# Mutations in a minibinder against a Cytophagales solute-binding protein

The target was a solute-binding protein family 3/N-terminal domain-containing protein from Cytophagales.

Target sequence, possibly a single domain: MAHKIRLLLFLLLPLWGLSSCDKIPKDPEDSLEKVSGGTLDVGYSENPPWVVKGAQEPTGLEPEMIKAFAKTIKAKVQWHPGTEQQLLEALEKKELHLVVAGLTDDSPWKSKISFTRPYLTLEKKKHVFGVIMGENALVLELEKFLHKKEEELKKERP

Starting binder sequence: NKRKEIIEKIKQATNRIYQKIKNKLWELIEANEDLIRALKKKGNSKKVKKIIKLLKKSIKKLMKIIEKLNKLFGKLMKIFEKLLKQ

Predicted complex (target, then binder):
């Protein structure tokens, strides 16, 4: 207990130096502003049980999480099917905001796009969503949502 | 083109570093929350409540650091995109 508290406090000390002057530019596309109250463009590729192709929209763990997130920012989800490669290229070209495809953080596309923090670690694989590189307000809102969902589950299942 | 190849490699390395730092900051937030939960199980003394308040304040600062990191990364990506268009 005391050792972990001291280590944690030591790690916190450098954080004070980052709160100075804020000439931080906006995201290149302002995706969070455009999507809030509007349309979230989400690419998907079938990968059960994570993403299951449906008649009009995908189902599965990841599409349900994205629909829940979209609700918190009052966005409608527009779904775009494709292969994993097609969807990752569309993300790079900024034609999509998000991709759900059962991605893990060891995907070869990690150099071309950004991933969220892992929302689940299963059998040593860290599951992530693909997001537009550099659209960081949107990514931050999604990561806050994922964190809040994880914390709610920990409270309900001690 | 060697110039564009070098810029692309630096962009890719920057993205990898950004991802690692961001994920570590999230891990630190989770560690703080785990500690809060552990402290709540040990009791509800005035000392424990004070420590929990400090840990919650730390979590808010870590969230702000992630926000600033994300904005800096966005600026860097915009710069790389301009350099690759030249």
């Amino acid at each position: 207990m005391a050792h972990k508290i001291r280590l944690l406090l030591f790690l916190l000390l450098p954080l004070w130096g980052l709160s100075s002057c804020d000439k931080i530019p906006k995201d290149p596309e302002d995706s969070l502003e455009k999507v809030s109250g509007g349309t979230l463009d989400v690419g998907y590729s079938e990968n059960p049980p994570w993403v299951v192709k449906g008649a009009q929209e995908p189902t599965g763990l990841e599409p349900e999480m994205i629909k829940a997130f979209a609700k918190t920012i009052k966005a409608k989800v527009q779904w775009h099917p494709g292969t994993e490669q097609q969807l990752l290229e569309a993300l790079e070209k900024k034609e999509l905001h998000l991709v759900v495809a059962g991605l893990t953080d060891d995907s070869p596309w990690k150099s071309k796009i950004s991933f969220t923090r892992p929302y689940l670690t299963l059998e040593k694989k860290k599951h992530v969503f693909g997001v537009i590189m550099g659209e960081n307000a949107l990514v931050l809102e999604l990561e806050k949502f994922l964190h809040k969902k994880e914390e709610e589950l920990k409270k309900e299942r001690p | 083109n060697k110039r564009k190849e070098i810029i692309e490699k630096i962009k890719q390395a920057t993205n990898r570093i950004y991802q690692k730092i961001k994920n570590k900051l999230w891990e630190l937030i989770e560690a703080n929350e785990d500690l809060i939960r552990a402290l709540k199980k040990k009791g509800n003394s005035k000392k424990v409540k004070k420590i929990i308040k400090l840990l919650k304040k730390s979590i808010k600062k870590l969230m702000k650091i992630i926000e600033k990191l994300n904005k800096l990364f966005g600026k860097l990506m915009k710069i790389f995109e301009k350099l690759l268009k030249q």

All structures and effects on binding were computed, so they are presumably reasonable estimates but not measurements.

## Lys71Arg

The modelled interface after Lys71Arg was plausibly as stable as before. In the binder's second helix, lysine had rested against target Ile24, whereas arginine lay against target Asp27. Changing partners while keeping the charge brought no evident advantage, and the starting design remained the parent.

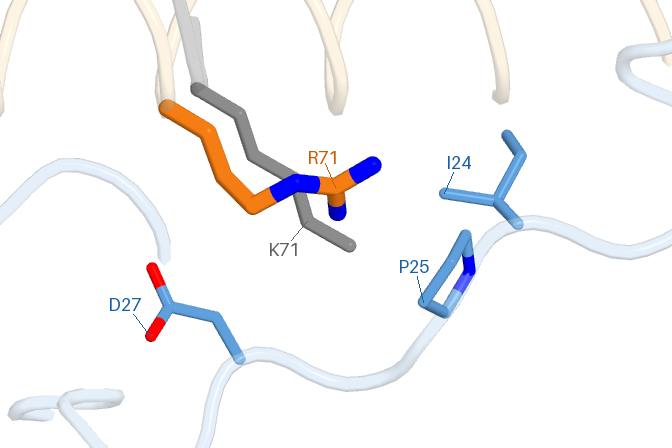
Lys71Arg near target Ile24, Pro25 and Asp27, with the old side chain gray, the new one orange and target residues blue. The close-ups each come from a single predicted structure, whose polar contacts are dashed; the discussion ignores those that don't recur across predictions.

## Glu33Lys

Predicted binding to the target, given Glu33Lys, dropped. The glutamate, in the first helix, had hydrogen-bonded to target His147 while sitting near the like charge of target Glu151. Lysine might have relieved that repulsion, but perhaps the hydrogen bond mattered more. The mutant could not be placed reliably, which left the reason uncertain.

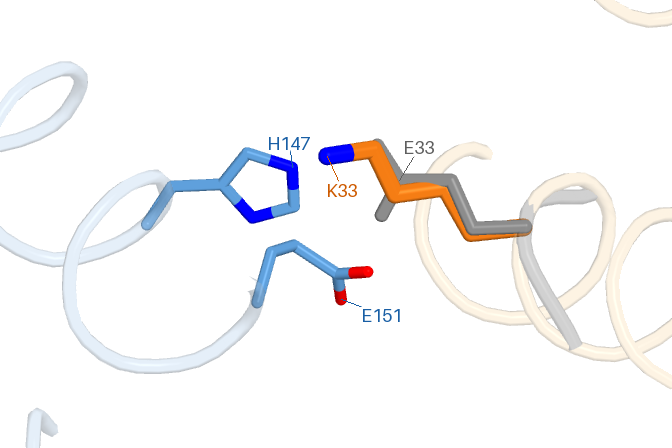
Glu33Lys overlaid on the parent's pose, beside target His147 and Glu151.

## Leu62Trp

Under Leu62Trp, computed affinity held steady. The second-helix leucine had touched target Leu15, whereas tryptophan found no lasting partner, and binder Lys71 also left target Ile24. Those contacts apparently contributed little.

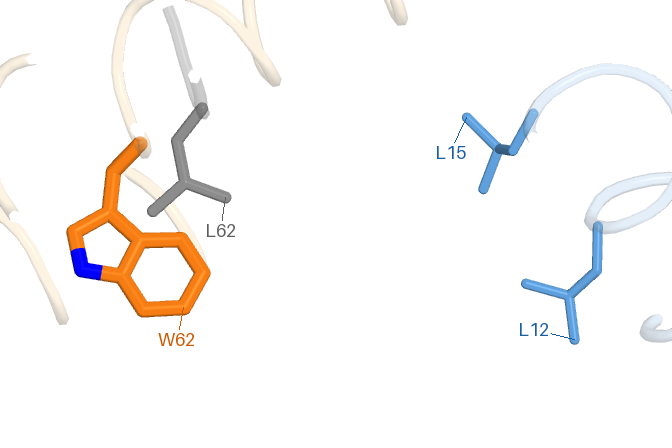
Leu62Trp with target Leu12 and Leu15.

## Arg16Leu

Binding was evaluated for Arg16Leu, which was predicted to help. Arginine at this first-helix position had made no consistent contact, but leucine packed against target Lys110 and Ser111. Binder Gln19 gained a hydrogen bond to the target Lys110 backbone, while binder Tyr18 lost its bond to target Asn136.

A lysine's hydrocarbon stem offers a surface for nonpolar packing, so leucine probably suited this spot better than another positive charge. The mutant became the parent.

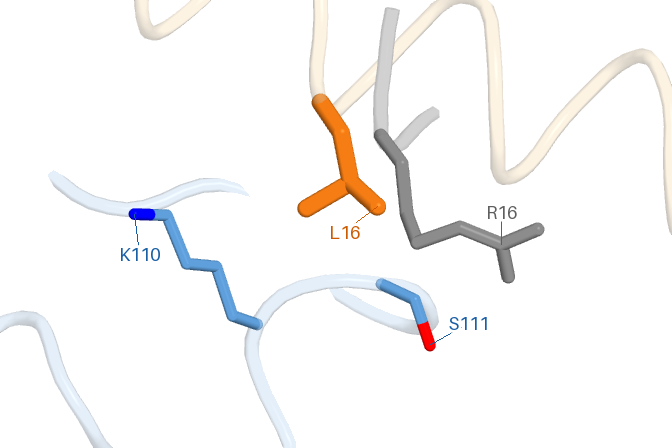
Arg16Leu with target Lys110 and Ser111.

## Lys22Arg

The modelled interaction of the Lys22Arg mutant gained strength over the parent. Both first-helix residues formed a salt bridge with target Glu143 and a hydrogen bond to the target Phe115 backbone. Elsewhere, binder Tyr18 settled against target Asn136, and binder Glu81 against target Pro28. Arginine's broad guanidinium group may have spanned the acid and the backbone more comfortably than lysine's amine. The mutation was carried forward.

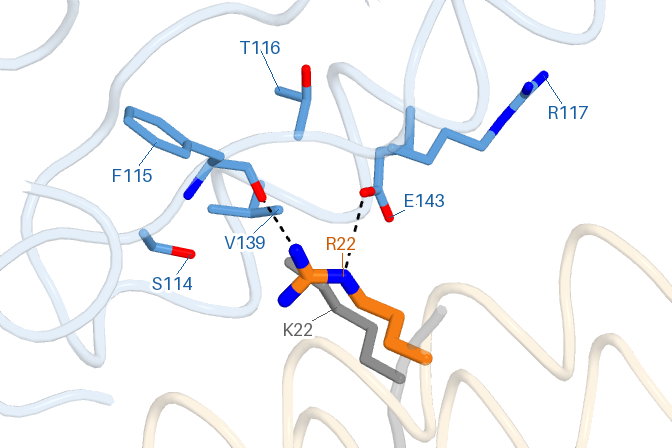
Lys22Arg among target Ser114, Phe115, Arg117 and Glu143.

## Arg22Tyr

Next came Arg22Tyr. It hurt predicted binding badly. Tyrosine lay against target Arg117, Leu140 and Glu143 and hydrogen-bonded to that glutamate, but gave up the salt bridge and the bond to target Phe115. Binder Lys11, Gln12 and Asn15 lost contacts too. Aromatic packing seemed a poor substitute for a positive charge that also reached the backbone, and Arg22 stayed.

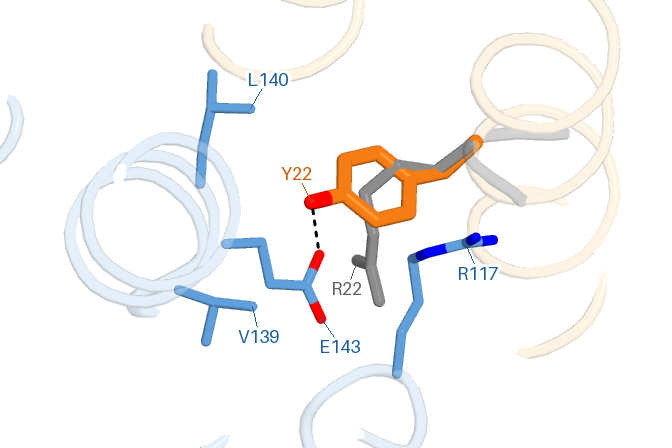
Arg22Tyr near target Arg117, Leu140 and Glu143, with the parent overlaid on the mutant's pose.

## Trp26Asp

The predicted interface after Trp26Asp was far less stable. From the first helix, tryptophan had packed against target Arg117, Glu143, Lys144 and His147 and hydrogen-bonded to Glu143. No trustworthy pose emerged for the mutant, but aspartate was presumably too small to cover that surface and may have repelled the glutamate.

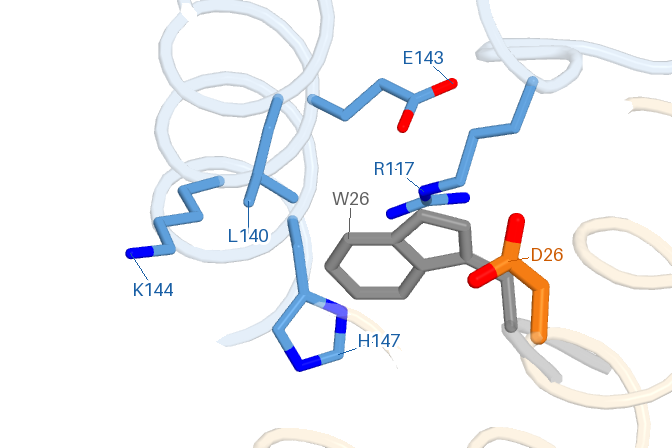
Trp26Asp overlaid on the parent's pose, among target Arg117, Glu143, Lys144 and His147.

## Asn70Asp

Computed binding, given Asn70Asp, dropped sharply. In the second helix, asparagine had hydrogen-bonded to the backbone of target Asn136 and touched target Leu140. Aspartate lost both interactions, though it still packed on Asn136 and bonded to it through its own backbone. Binder Arg22 also lost its bond to target Phe115. Aspartate resembles asparagine in shape, so the likely causes were the added charge and the missing amide donor.

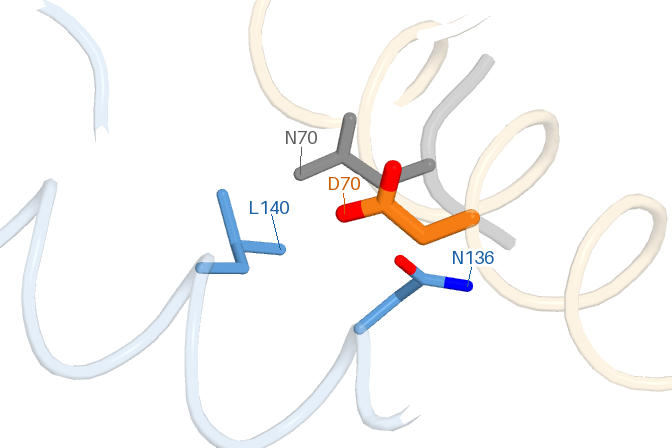
Asn70Asp with target Asn136 and Leu140.

## Asn15Ala

Under Asn15Ala, expected affinity went down. The first-helix asparagine had hydrogen-bonded to the target backbone at Lys110, Ser111 and Ile113, and alanine kept only the packing on target Met133. Binder Gln19 lost its bonds to the same stretch, suggesting that the asparagine also helped hold its neighbour in position.

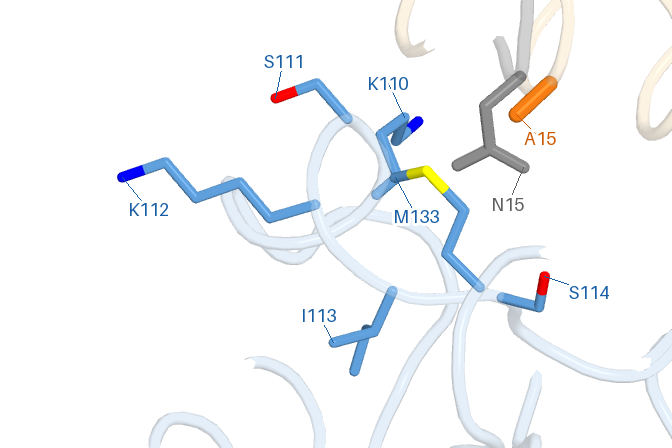
Asn15Ala with target Lys110, Ser111, Ile113 and Met133.

## Gly74Ala

Binding was evaluated for Gly74Ala, which helped in the prediction. The second-helix glycine had only grazed the target around Asp27, Gly134 and Asn136, whereas alanine packed on target Pro25. Binder Glu33 gained packing on target His147, and binder Lys78 left target Pro28. The methyl group may have filled a small gap or steadied the helix, since alanine favors helices more than glycine does. This mutant became the parent.

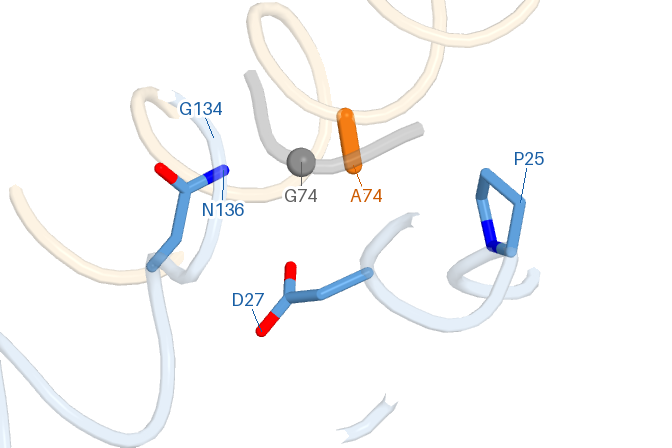
Gly74Ala with target Pro25, Asp27, Gly134 and Asn136.

## Arg22Asn

The modelled interaction of the Arg22Asn mutant lost considerable strength against the parent. Asparagine hydrogen-bonded to target Glu143, but lacked arginine's salt bridge and its bonds to target Ser114 and Phe115. As with tyrosine, a neutral bond to the glutamate appeared insufficient, pointing to a need for both reach and charge.

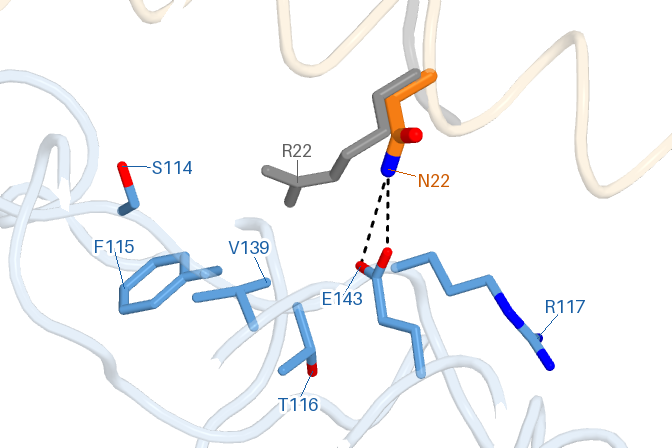
Arg22Asn among target Ser114, Phe115, Arg117 and Glu143.

## Lys75Ile

Next came Lys75Ile. It helped predicted binding. Both side chains packed from the second helix onto target Pro25, so the contacts did not explain the gain, though a nonpolar residue may have matched the proline ring better. Ile75 was carried forward.

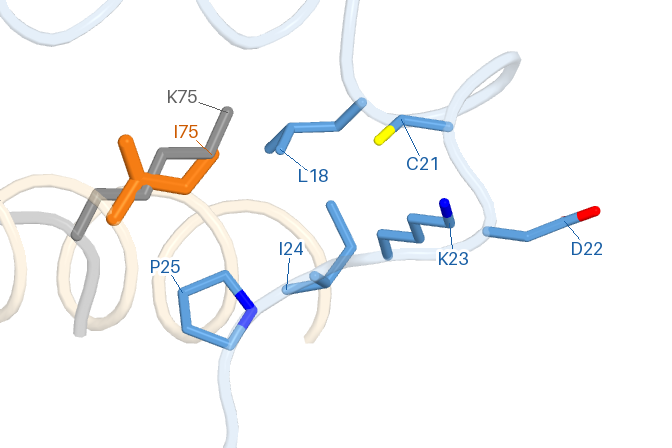
Lys75Ile near target Leu18, Cys21, Ile24 and Pro25.

## Ala13Glu

The computed interface after Ala13Glu was plausibly as stable as before. Neither residue at this first-helix position engaged the target consistently, which probably explained why the charge was tolerated. The parent kept alanine.

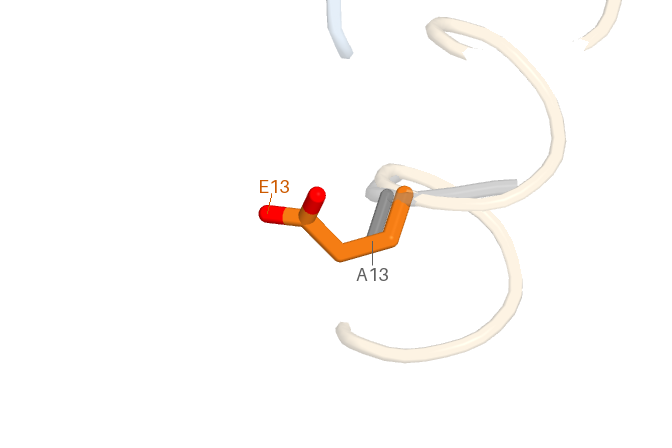
Ala13Glu, with no target residue near enough to be drawn.

## Lys20Glu

Predicted binding, given Lys20Glu, stayed level. This first-helix position also lacked a lasting target partner before and after, and even reversing its charge seemed immaterial. The mutation was not retained.

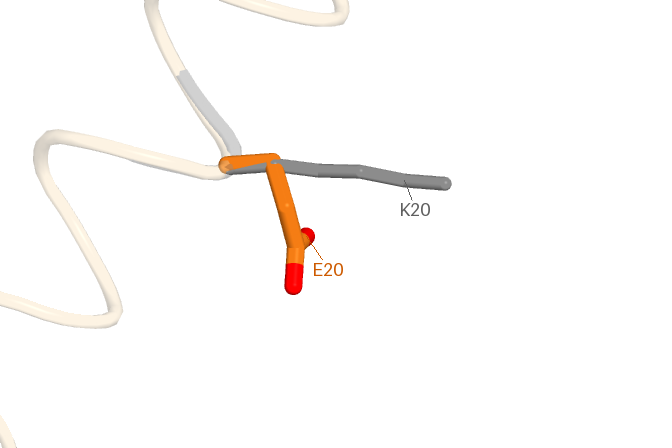
Lys20Glu, with no target residue close enough to show.

## Asn70Tyr

Under Asn70Tyr, modelled affinity went down steeply. Tyrosine packed against target Asn136, Ala137 and Leu140, and binder Glu67 gained a salt bridge with target Lys144. However, the binder's backbone hydrogen bond to target Asn136 disappeared, and binder Gln19 and Arg22 lost contact with target Ser114. The bulky ring may have disturbed how both helices sat, outweighing its new contacts.

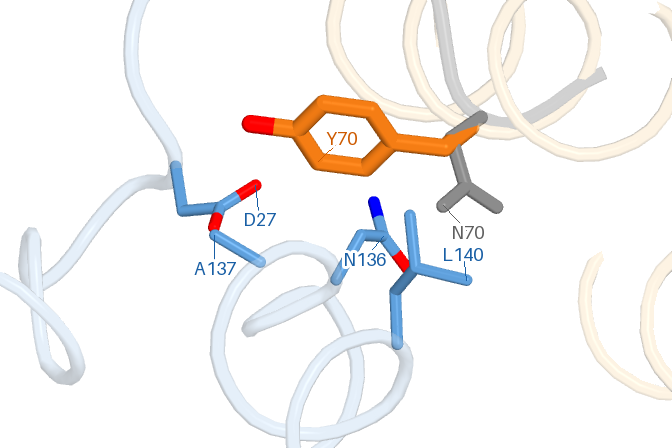
Asn70Tyr with target Asp27, Asn136, Ala137 and Leu140.

## Gln12Glu

Binding was evaluated for Gln12Glu, which was predicted neither to help nor to hurt. The first-helix residue exchanged a hydrogen bond to target Ser111 for a salt bridge with target Lys112, while still touching the serine. The trade appeared roughly even, and the parent kept glutamine.

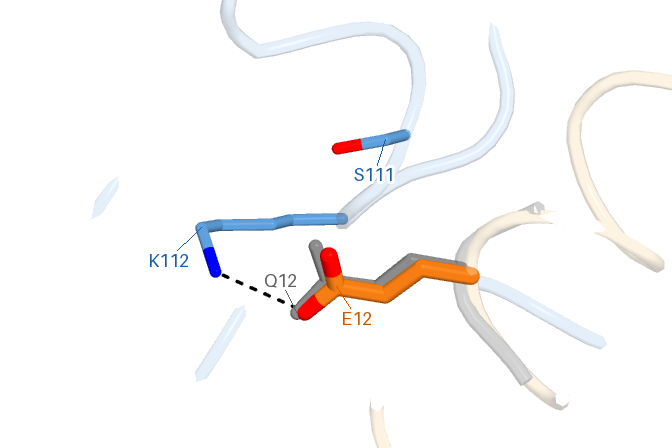
Gln12Glu with target Ser111 and Lys112.

## Asn15Leu

The computed interaction of the Asn15Leu mutant lost much strength against the parent. Leucine packed along target Ser111 through Ser114 but could not reproduce asparagine's hydrogen bonds to the backbone. The binder shifted, and its Lys11 and Gln12 lost contacts. Together with the alanine result, this suggested that the site depended on polar bonding that added bulk could not replace.

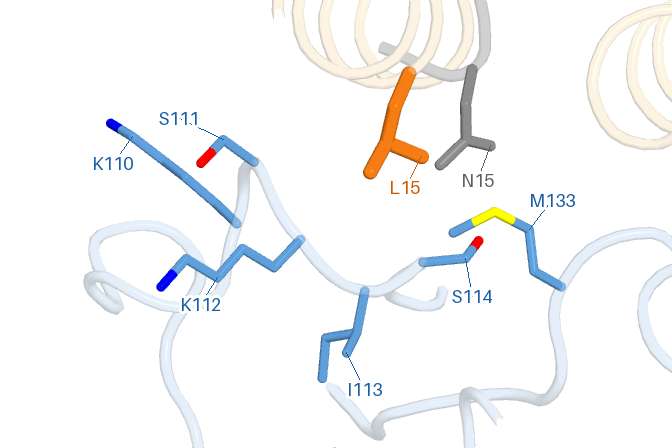
Asn15Leu with target Lys110 through Ser114 and Met133.

## The final design and what the target favors

The best design carried Arg16Leu, Lys22Arg, Gly74Ala and Lys75Ile. It was predicted to bind far better than the starting design, and its interface was modelled with confidence.

Final binder sequence: NKRKEIIEKIKQATNLIYQKIRNKLWELIEANEDLIRALKKKGNSKKVKKIIKLLKKSIKKLMKIIEKLNKLFAILMKIFEKLLKQ

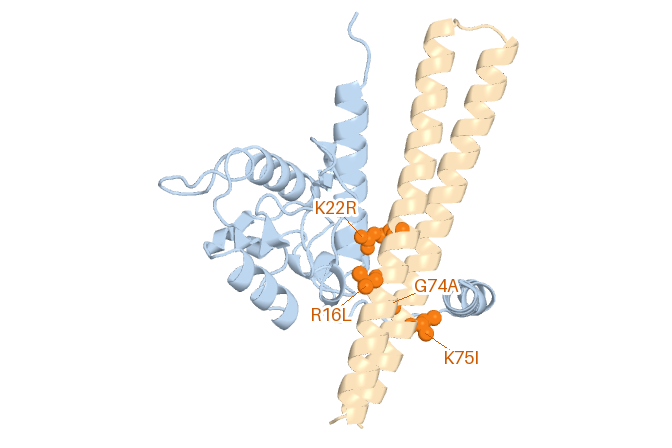
The final complex, with the target pale blue, the binder pale orange and the mutated side chains as orange spheres.

The predictions favored an interface carried by binder positions 15, 22 and 26 in the first helix and 70 in the second. Asn15 supplied a small amide for the target backbone around Lys110 to Ile113, and Asn70 a compact, neutral fit at target Asn136. Arg22 provided a long, positive link between target Glu143 and the Phe115 backbone. Trp26 offered a broad ring and a hydrogen bond to the same glutamate, while Glu33, bonded to target His147, was preferred over lysine.

Around these anchors, the predictions favored modest nonpolar side chains on the binder: leucine at 16 against target Lys110 and Ser111, and alanine at 74 and isoleucine at 75 near target Pro25. The mutations tried at binder positions 12, 13, 20, 62 and 71 made little difference. The changes to avoid were nonpolar residues at 15, neutral ones at 22, aspartate at 26, and either an acid or a bulky ring at 70. Extra packing did not rescue predicted binding when it displaced an anchor's hydrogen bonds.